The surface in question is a helical stretch of a bacterial MerR family transcriptional regulator. It presents small alanines interspersed with leucines, with charged and polar side chains among them.

Target sequence: MKIGRLSELTGLSIDTLRYYEKIGLIDPPYRAGGQRLYDPDAVRWIDFLKALKATGMSLEDMKRYALMRARGNATAANRRVMLEKQHATVLARMAELQACAALLEHKIANYHEIEAAHERADRKRTVK

The starting design is a 64-residue minibinder with two helices joined by a loop: DDEFAGLSEEQKKVAEKVMAIAERPFKQIRKLAARSPASEEILEIARKSRRRVVKIIKAFLLED

In silico complex, binder last:
């Protein structure tokens, strides 16, 4: 498929796709008649790369994963260990965000009480 | 050894509730570590995160 169709299917800009090719995240396209043609499997691979990025994986680690993947099943254990470390990183972020969310809830509840007390004080002055 | 030193008793109760919420993902990390060849690296991720959670809790509670 041409780069424009790949961009539509993956939601990545053409500039981003060219950058991913340059740094080795995706394979160079096949050339026919001066056109860049990408294998349909590129869509599945790019969707996985987007998922890795969504976990917060660094670009450097994504490049390392891609390099190992290109070498096939011999790197499977090393790729699994990389994903185990990323899984722990995501779980650690969840712990931090859950603490933040609970603290925000507590702080917001305090402001609701401050506002309610202020409104009660204003009503007493106004009625008088 | 009191990581929440400087907090009032009411603030310590809130801090303990927040830590209990965060403990579920920390337990998951420890389970993951038990099955991984990278066990010590994974446990260190959890320890660093727990220290950050303590700092976040204190920053939120001491502001007021």
């Amino acid at each position: 498929m041409k780069i424009g169709r790949l961009s539509e299917l993956t939601g990545l800009s053409i500039d981003t796709l060219r950058y991913y090719e340059k740094i080795g995240l995706i394979d160079p396209p096949y050339r026919a008649g001066g056109q860049r043609l990408y294998d349909p499997d590129a869509v599945r691979w790019i969707d996985f790369l987007k998922a890795l990025k969504a976990t917060g994986m660094s670009l450097e680690d994504m490049k390392r994963y891609a390099l190992m993947r290109a070498r096939g099943n011999a790197t499977a254990a090393n790729r699994r260990v990389m994903l185990e470390k990323q899984h722990a990183t995501v779980l650690a972020r969840m712990a931090e965000l859950q603490a933040c969310a609970a603290l925000l809830e507590h702080k917001i509840a305090n402001y609701h009480e401050i506002e309610a007390a202020h409104e009660r004080a204003d009503r007493k002055r106004t009625v008088k | 050894d009191d990581e929440f030193a400087g907090l009032s008793e009411e603030q310590k109760k809130v801090a303990e509730k927040v830590m209990a919420i965060a403990e579920r993902p920390f337990k998951q990390i420890r389970k993951l570590a038990a099955r991984s060849p990278a066990s010590e690296e994974i446990l260190e991720i959890a320890r660093k995160s727990r220290r950050r959670v303590v700092k976040i809790i204190k920053a939120f509670l001491l502001e007021d």

The stretch runs from target Arg80 to Lys107, so residues numbered 80 or above are the target's, and those numbered up to 64 are the binder's. All structures here are computed models of the complex, and the binding outcomes are predictions drawn from them rather than measurements. Each mutant is made from, and compared with, the best design so far, called the template.

## Mutant 1: Ala22, Ser36 and Ile42

Phenylalanine in place of Ala22 in helix 1, tryptophan in place of Ser36 in the loop and phenylalanine in place of Ile42 in helix 2 rank worse than the start. All three add aromatic bulk, but neither design can be placed reliably on the target, so contacts offer no explanation.

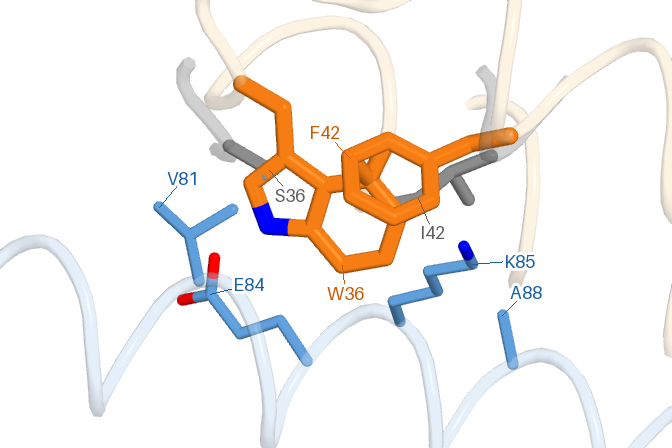
Phenylalanine in place of Ile42 and tryptophan in place of Ser36, with old side chains gray, new ones orange, and target Val81, Glu84, Lys85 and Ala88 blue. Throughout, dashed lines are the polar contacts of just the one model drawn; the discussion ignores those that don't recur across predictions.

## Mutant 2: Ile29 and Glu41

With valine in place of Ile29 and tyrosine in place of Glu41, the design is less likely to bind, by the model. Helix 1 loses a methylene group and helix 2 a negative charge. The binder's position remains uncertain, as does the cause.

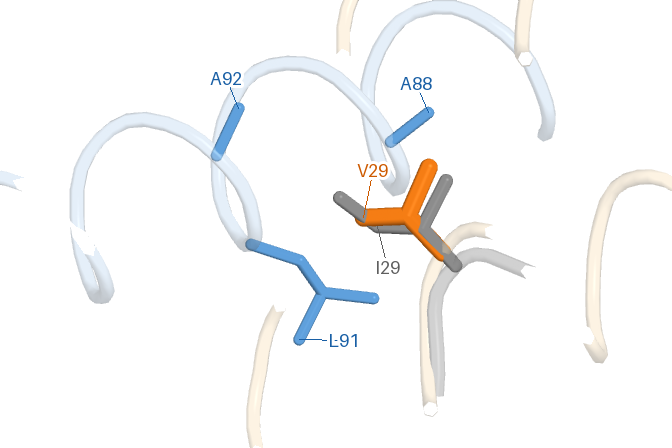
Valine in place of Ile29, with target Ala88, Leu91 and Ala92.

## Mutant 3: Val18, Arg52 and Glu63

Lysine in place of Val18, tyrosine in place of Arg52 and aspartate in place of Glu63 are predicted to diminish binding. Helix 1 gains a charge, helix 2 loses one and an acidic side chain in the tail shortens. There is still no dependable complex to interpret, and the start remains the template.

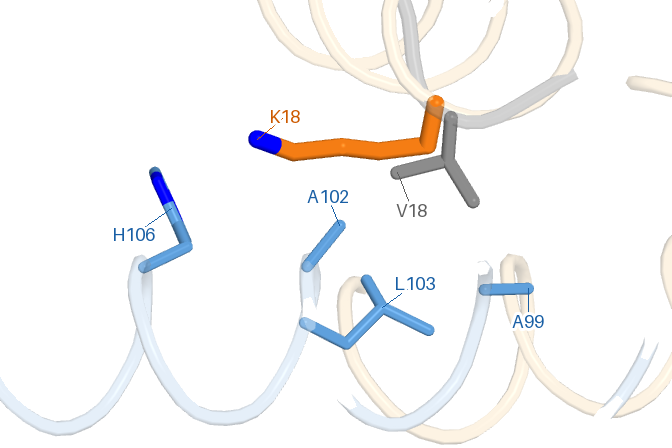
Lysine in place of Val18, with target Ala99, Ala102, Leu103 and His106.

## Mutant 4: Gln28, Phe60 and Asp64

This mutant has lysine in place of Gln28, serine in place of Phe60 and proline in place of Asp64, and it ranks far higher. The binder now takes a well-defined position. Lys28 in helix 1 lies against target Leu91, Ser60 near the end of helix 2 meets Leu103, and the terminal Pro64 grazes Lys107.

Removing the large ring may let helix 2 settle beside Leu103, while lysine's methylene chain suits a leucine neighbor. No single substitution can take the credit, and all three enter the template.

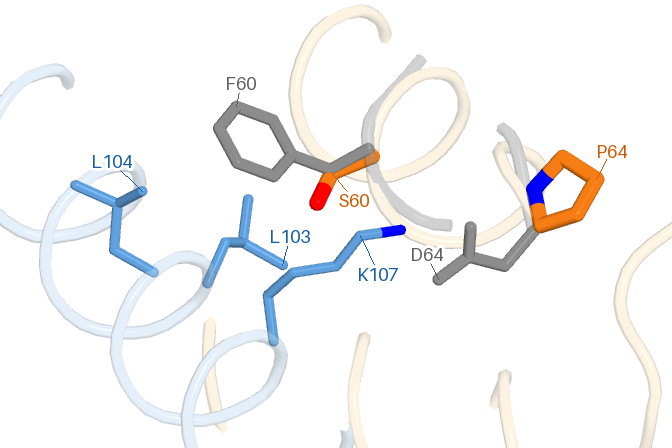
Serine in place of Phe60 and proline in place of Asp64, with target Leu103, Leu104 and Lys107.

## Mutant 5: Phe26 and Glu41

Leucine in place of Phe26, together with tyrosine in place of Glu41, is predicted to boost binding. Leu26 in helix 1 covers target Ala95, as phenylalanine does. Tyr41 gives up the salt bridge to Lys85 but still rests against it, while binder Ile42 loses touch with that lysine.

A ring along the lysine's hydrocarbon stem may make up for the charge pair, or leucine may simply fit better over Ala95. Both substitutions are carried forward.

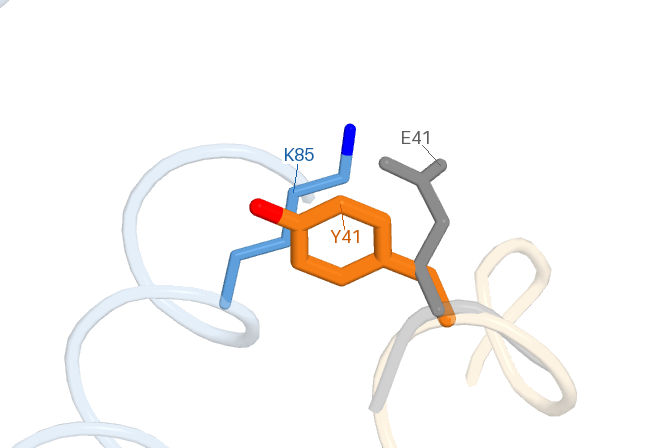
Tyrosine in place of Glu41, beside target Lys85.

## Mutant 6: Pro37 and Ile42

With tyrosine in place of Pro37 and leucine in place of Ile42, the design ranks lower. Loop position 37 keeps its contact with target Val81, but Leu42 leaves Glu84 and Ala88 for Lys85. Binder Leu32 also loses Ala88, and Ala38 loses Lys85. Proline's rigidity or isoleucine's branching may help keep the turn and its neighbors seated.

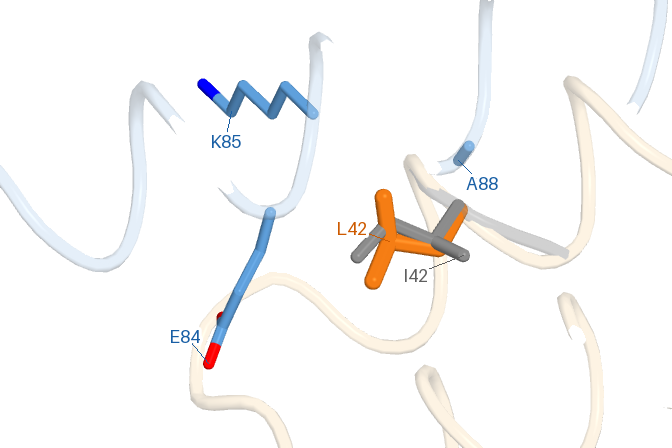
Leucine in place of Ile42, with target Glu84, Lys85 and Ala88.

## Mutant 7: Pro25 and Ile29

Tyrosine in place of Pro25 and leucine in place of Ile29, both in helix 1, rank far worse. Tyr25 keeps target Met94 and Ala95 but trades Leu91 for Gln98. Leu29 retains Ala88, Leu91 and Ala92, while binder Ile42 loses Glu84. The contact changes are modest for such a drop, but a large ring or a shifted branch could spoil a close fit over the alanines.

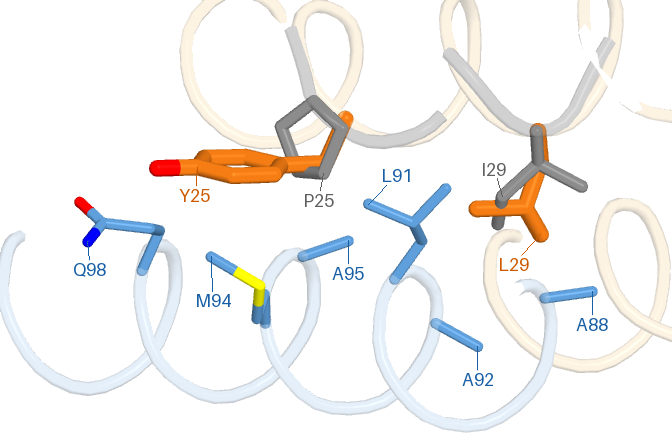
Tyrosine in place of Pro25 and leucine in place of Ile29, with target Ala88, Leu91, Ala92, Met94, Ala95 and Gln98.

## Mutant 8: Pro25 and Tyr41

Threonine in place of Pro25 and glutamine in place of Tyr41 leave predicted binding about unchanged. Thr25 keeps target Leu91 and Ala95, loses Met94 and hydrogen bonds to Gln98. Gln41 stays against Lys85 and adds a hydrogen bond to it. Elsewhere, binder Ile42 gains Lys85 and Ile21 loses Gln98.

The new hydrogen bonds may only offset the lost packing, since polar groups also bond well to water. The template stays as it is.

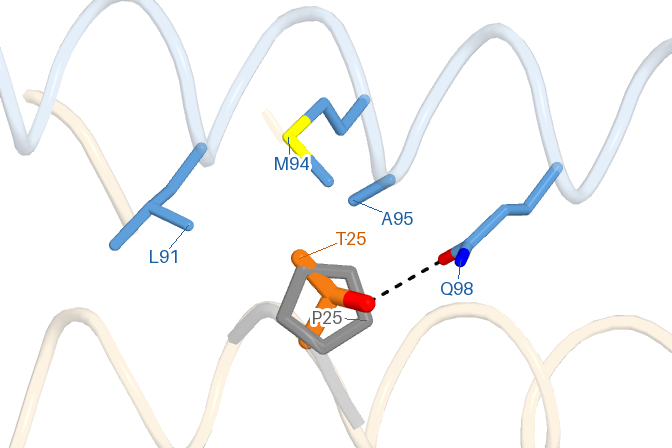
Threonine in place of Pro25, with target Leu91, Met94, Ala95 and Gln98.

## Mutant 9: Lys28 and Ile29

Leucine in place of Lys28 and glutamine in place of Ile29 make the design far less likely to bind, by the model. In the template both positions touch target Leu91, and Ile29 also covers Ala88 and Ala92. The mutant has no reliable placement. An amide on that nonpolar patch is a plausible cause, though losing Lys28 may contribute.

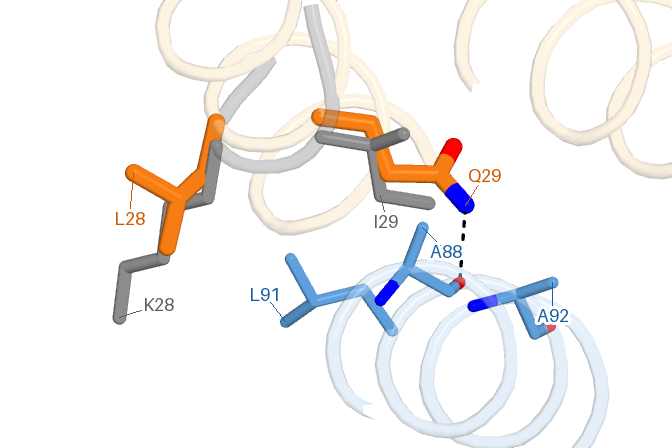
Glutamine in place of Ile29 and leucine in place of Lys28, with target Ala88, Leu91 and Ala92.

## Mutant 10: Ile29 and Arg52

Lysine in place of Ile29 and leucine in place of Arg52 are predicted to diminish binding sharply. The model again finds no convincing arrangement. Lys29 would bring a charge onto target Ala88, Leu91 and Ala92, whose side chains cannot balance it, and Leu52 cannot reproduce arginine's salt bridge to Glu96. Either could account for the drop.

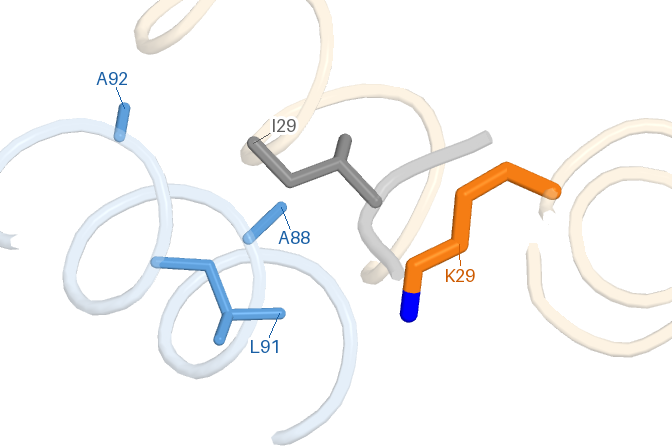
Lysine in place of Ile29, overlaid on the template's pose, with target Ala88, Leu91 and Ala92.

## Mutant 11: Tyr41 and Ile42

With serine in place of Tyr41 and asparagine in place of Ile42, the mutant ranks worse. Ser41 hardly reaches target Lys85, and Asn42 keeps Ala88 but loses Glu84. Binder Ile45 picks up Lys85, while Leu32 loses Glu84, His87 and Ala88. Small polar side chains probably give the start of helix 2 too little packing surface.

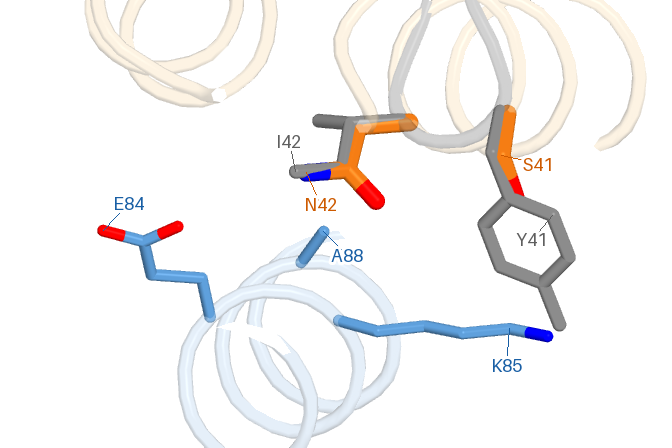
Asparagine in place of Ile42 and serine in place of Tyr41, with target Glu84, Lys85 and Ala88.

## Mutant 12: Leu32 and Ile56

Asparagine in place of Leu32 and arginine in place of Ile56 rank better. Leu32, late in helix 1, lies against target Glu84, His87 and Ala88, whereas Asn32 only brushes His87 and Leu91. Arg56 in helix 2 keeps the contact with Cys100 but brings its positive charge near Arg93. Binder Val53 gains Ala99, and Pro25 loses Met94.

Helix 2 may sit more snugly, but less packing at position 32 and a like-charge pair leave the gain largely unexplained. Both substitutions join the template.

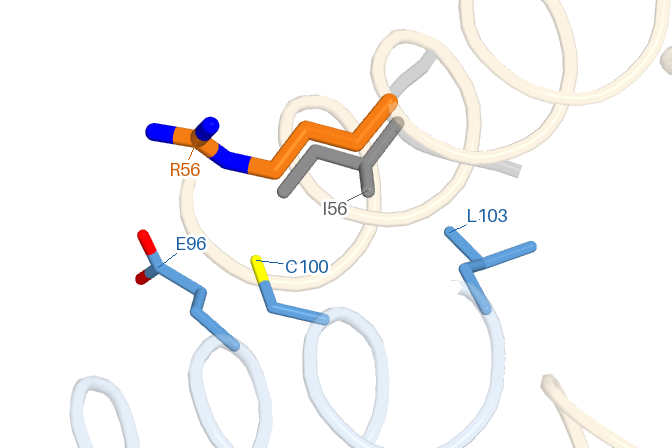
Arginine in place of Ile56, with target Glu96, Cys100 and Leu103.

## Mutant 13: Ile21 and Ile29

Phenylalanine in place of Ile21 and leucine in place of Ile29 lower the ranking. Ile21 in helix 1 sits against target Gln98, while the ring only skims Gln98 and Ala102. Leu29 keeps isoleucine's partners, and binder Pro25 regains Met94. Looser packing at position 21 may be responsible, although both mutants with Leu29 fall behind, so its shape is also suspect.

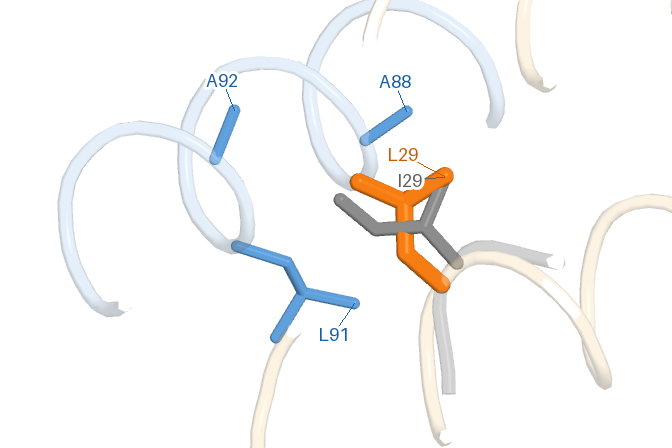
Leucine in place of Ile29, with target Ala88, Leu91 and Ala92.

## Mutant 14: Asn32, Pro37 and Ala38

Leucine in place of Asn32, alanine in place of Pro37 and glycine in place of Ala38 give a design that is less likely to bind, by the model. Leu32 recovers target Glu84, His87 and Ala88, while binder Pro25 gains Met94 and Ile42 gains Lys85. However, the loop's packing against Val81 and Lys85 fades to glancing contact. A smaller, more flexible loop may be costly, and so may giving up Asn32.

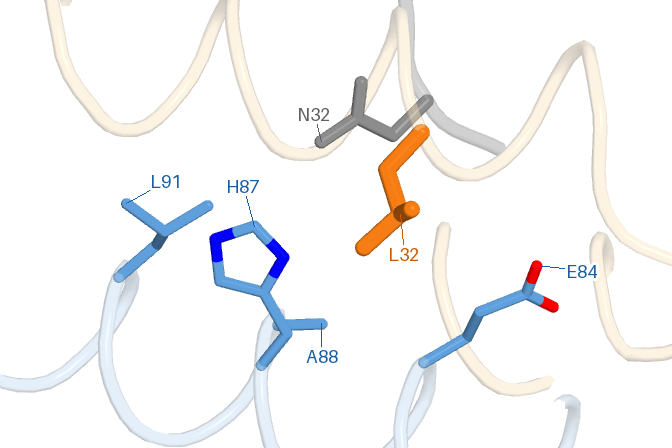
Leucine in place of Asn32, with target Glu84, His87, Ala88 and Leu91.

## Mutant 15: Leu26, Ala38 and Leu61

This mutant has isoleucine in place of Leu26, glutamine in place of Ala38 and tyrosine in place of Leu61, and it ranks far lower. Ile26 still meets target Ala95, and Gln38 reaches Val81 as well as Lys85.

The losses cluster at the other end of the interface. Tyr61 in helix 2 gives up Leu103 without finding a steady partner, binder Val18 loses Ala102, and the backbone hydrogen bonds from Glu63 and Pro64 to Lys107 disappear. That suggests tyrosine fits poorly there, though it is not tested alone.

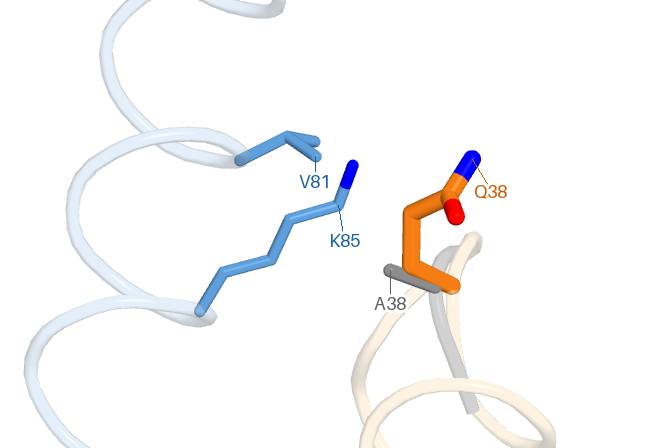
Glutamine in place of Ala38, with target Val81 and Lys85.

## Mutant 16: Val18 and Ile42

Leucine in place of Val18 and valine in place of Ile42 are predicted to diminish binding greatly. Leu18 keeps target Ala102 and Leu103 but loses Ala99, and Val42 keeps only Ala88. Binder Val53 loses Ala99 and Leu61 loses Leu103, while a backbone hydrogen bond to Lys107 is lost at Pro64 and gained at Ser60. The longer leucine may wedge this end apart, while the shorter valine thins the packing at the other.

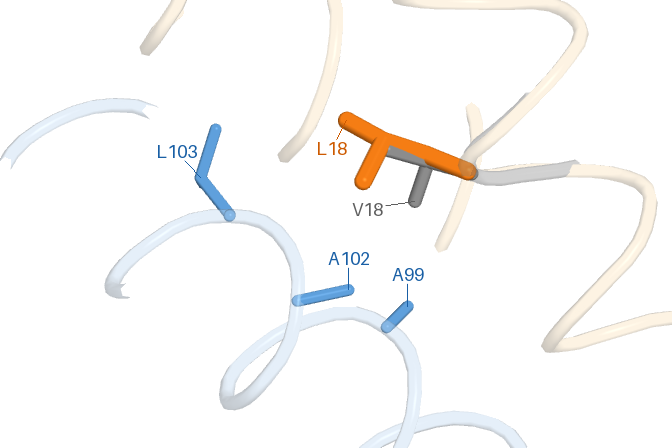
Leucine in place of Val18, with target Ala99, Ala102 and Leu103.

## Mutant 17: Pro37, Arg56 and Ser60

With alanine in place of Pro37, isoleucine in place of Arg56 and methionine in place of Ser60, the design ranks far worse. The template's residues meet target Val81, Cys100 and Leu103, respectively, but the mutant cannot be positioned with confidence. Ala37 and Ile56 each occur in earlier, well-defined complexes, so suspicion falls on bulk at position 60, where the start has phenylalanine.

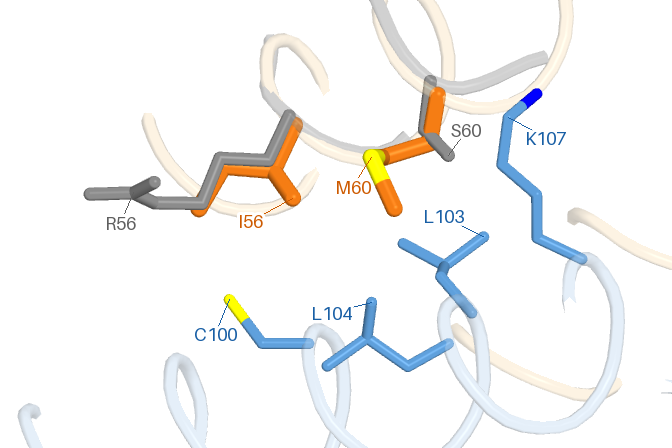
Methionine in place of Ser60 and isoleucine in place of Arg56, with target Cys100, Leu103, Leu104 and Lys107.

## Mutant 18: Lys28 and Tyr41

Tryptophan in place of Lys28 and glutamine in place of Tyr41 make binding far less likely, by the model. Trp28 touches target His87 as well as Leu91, Gln41 hydrogen bonds to Lys85, and binder Ile42 gains that lysine too. Only the distant backbone bond from Pro64 to Lys107 is lost, so the contacts explain little. Gln41 also appears in the neutral mutant 8, making tryptophan the likelier cause.

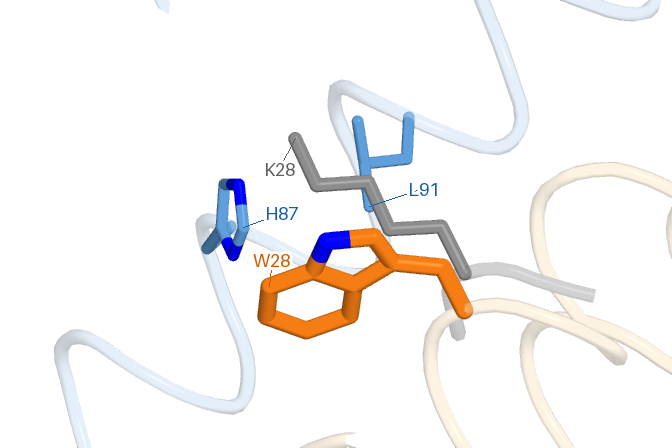
Tryptophan in place of Lys28, with target His87 and Leu91.

## Mutant 19: Ile45 and Arg52

Phenylalanine in place of Ile45 and methionine in place of Arg52, both in helix 2, rank far lower. Phe45 extends from target Ala88 to Thr89, and binder Pro25 regains Met94. Met52 still lies against Glu96 but cannot form the salt bridge. The missing charge pair, crowding by the ring over Ala88, or both may outweigh the added contacts.

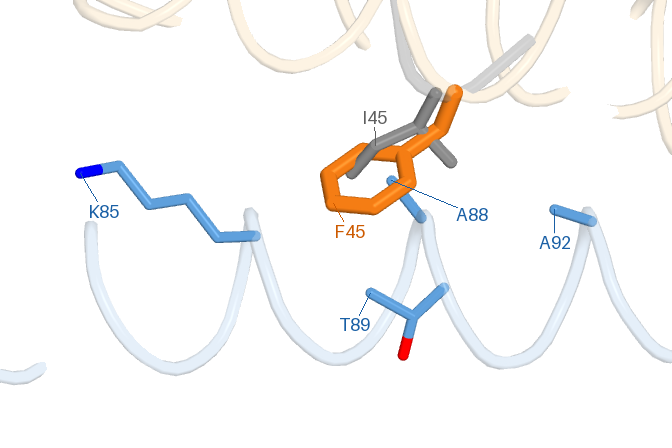
Phenylalanine in place of Ile45, with target Lys85, Ala88, Thr89 and Ala92.

## What the target wants from a binder

The best design is mutant 12, which carries Leu26, Lys28, Asn32, Tyr41, Arg56, Ser60 and Pro64. It ranks far better than the start, and its interface is predicted with confidence.

Final sequence: DDEFAGLSEEQKKVAEKVMAIAERPLKKIRKNAARSPASEYILEIARKSRRRVVKRIKASLLEP

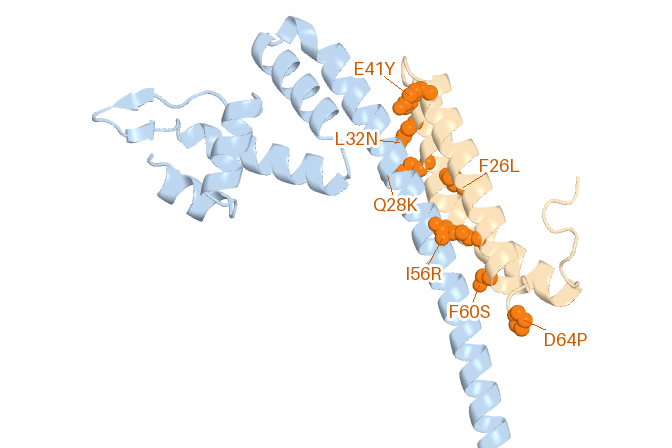
The whole final complex, with the target pale blue, the binder pale orange and side chains that differ from the start as orange spheres.

Every mutant combines substitutions, so preferences at single positions are inferences. The predictions favor compact nonpolar side chains over the target's alanines and leucines. Binder Ile29 covers Ala88, Leu91 and Ala92, with Ile42 and Ile45 also on Ala88. Binder Ala22, Pro25 and Leu26 surround Ala95, Ile21 meets Gln98, and Val18 fits among Ala99, Ala102 and Leu103. Beside Leu103, they favor a small serine at position 60 and leucine at 61.

Around that core, the favored design has Lys28 along target Leu91, Tyr41 along Lys85, and Pro37 and Ala38 against Val81 and Lys85. Its polar links are the salt bridge from Arg52 to Glu96, hydrogen bonds from Ser36 to Glu84 and from Ser49 to Glu96 and the Ala92 backbone, and the tail's backbone bonds to Lys107.

The predictions argue against polar or charged residues at binder position 29, against extra bulk at 18 and 60, and against aromatic rings at 21, 25, 28, 45 and 61. They also disfavor replacing Pro37, Ile42 or Arg52. On this surface, they appear to reward a close match in size and shape more than additional contacts.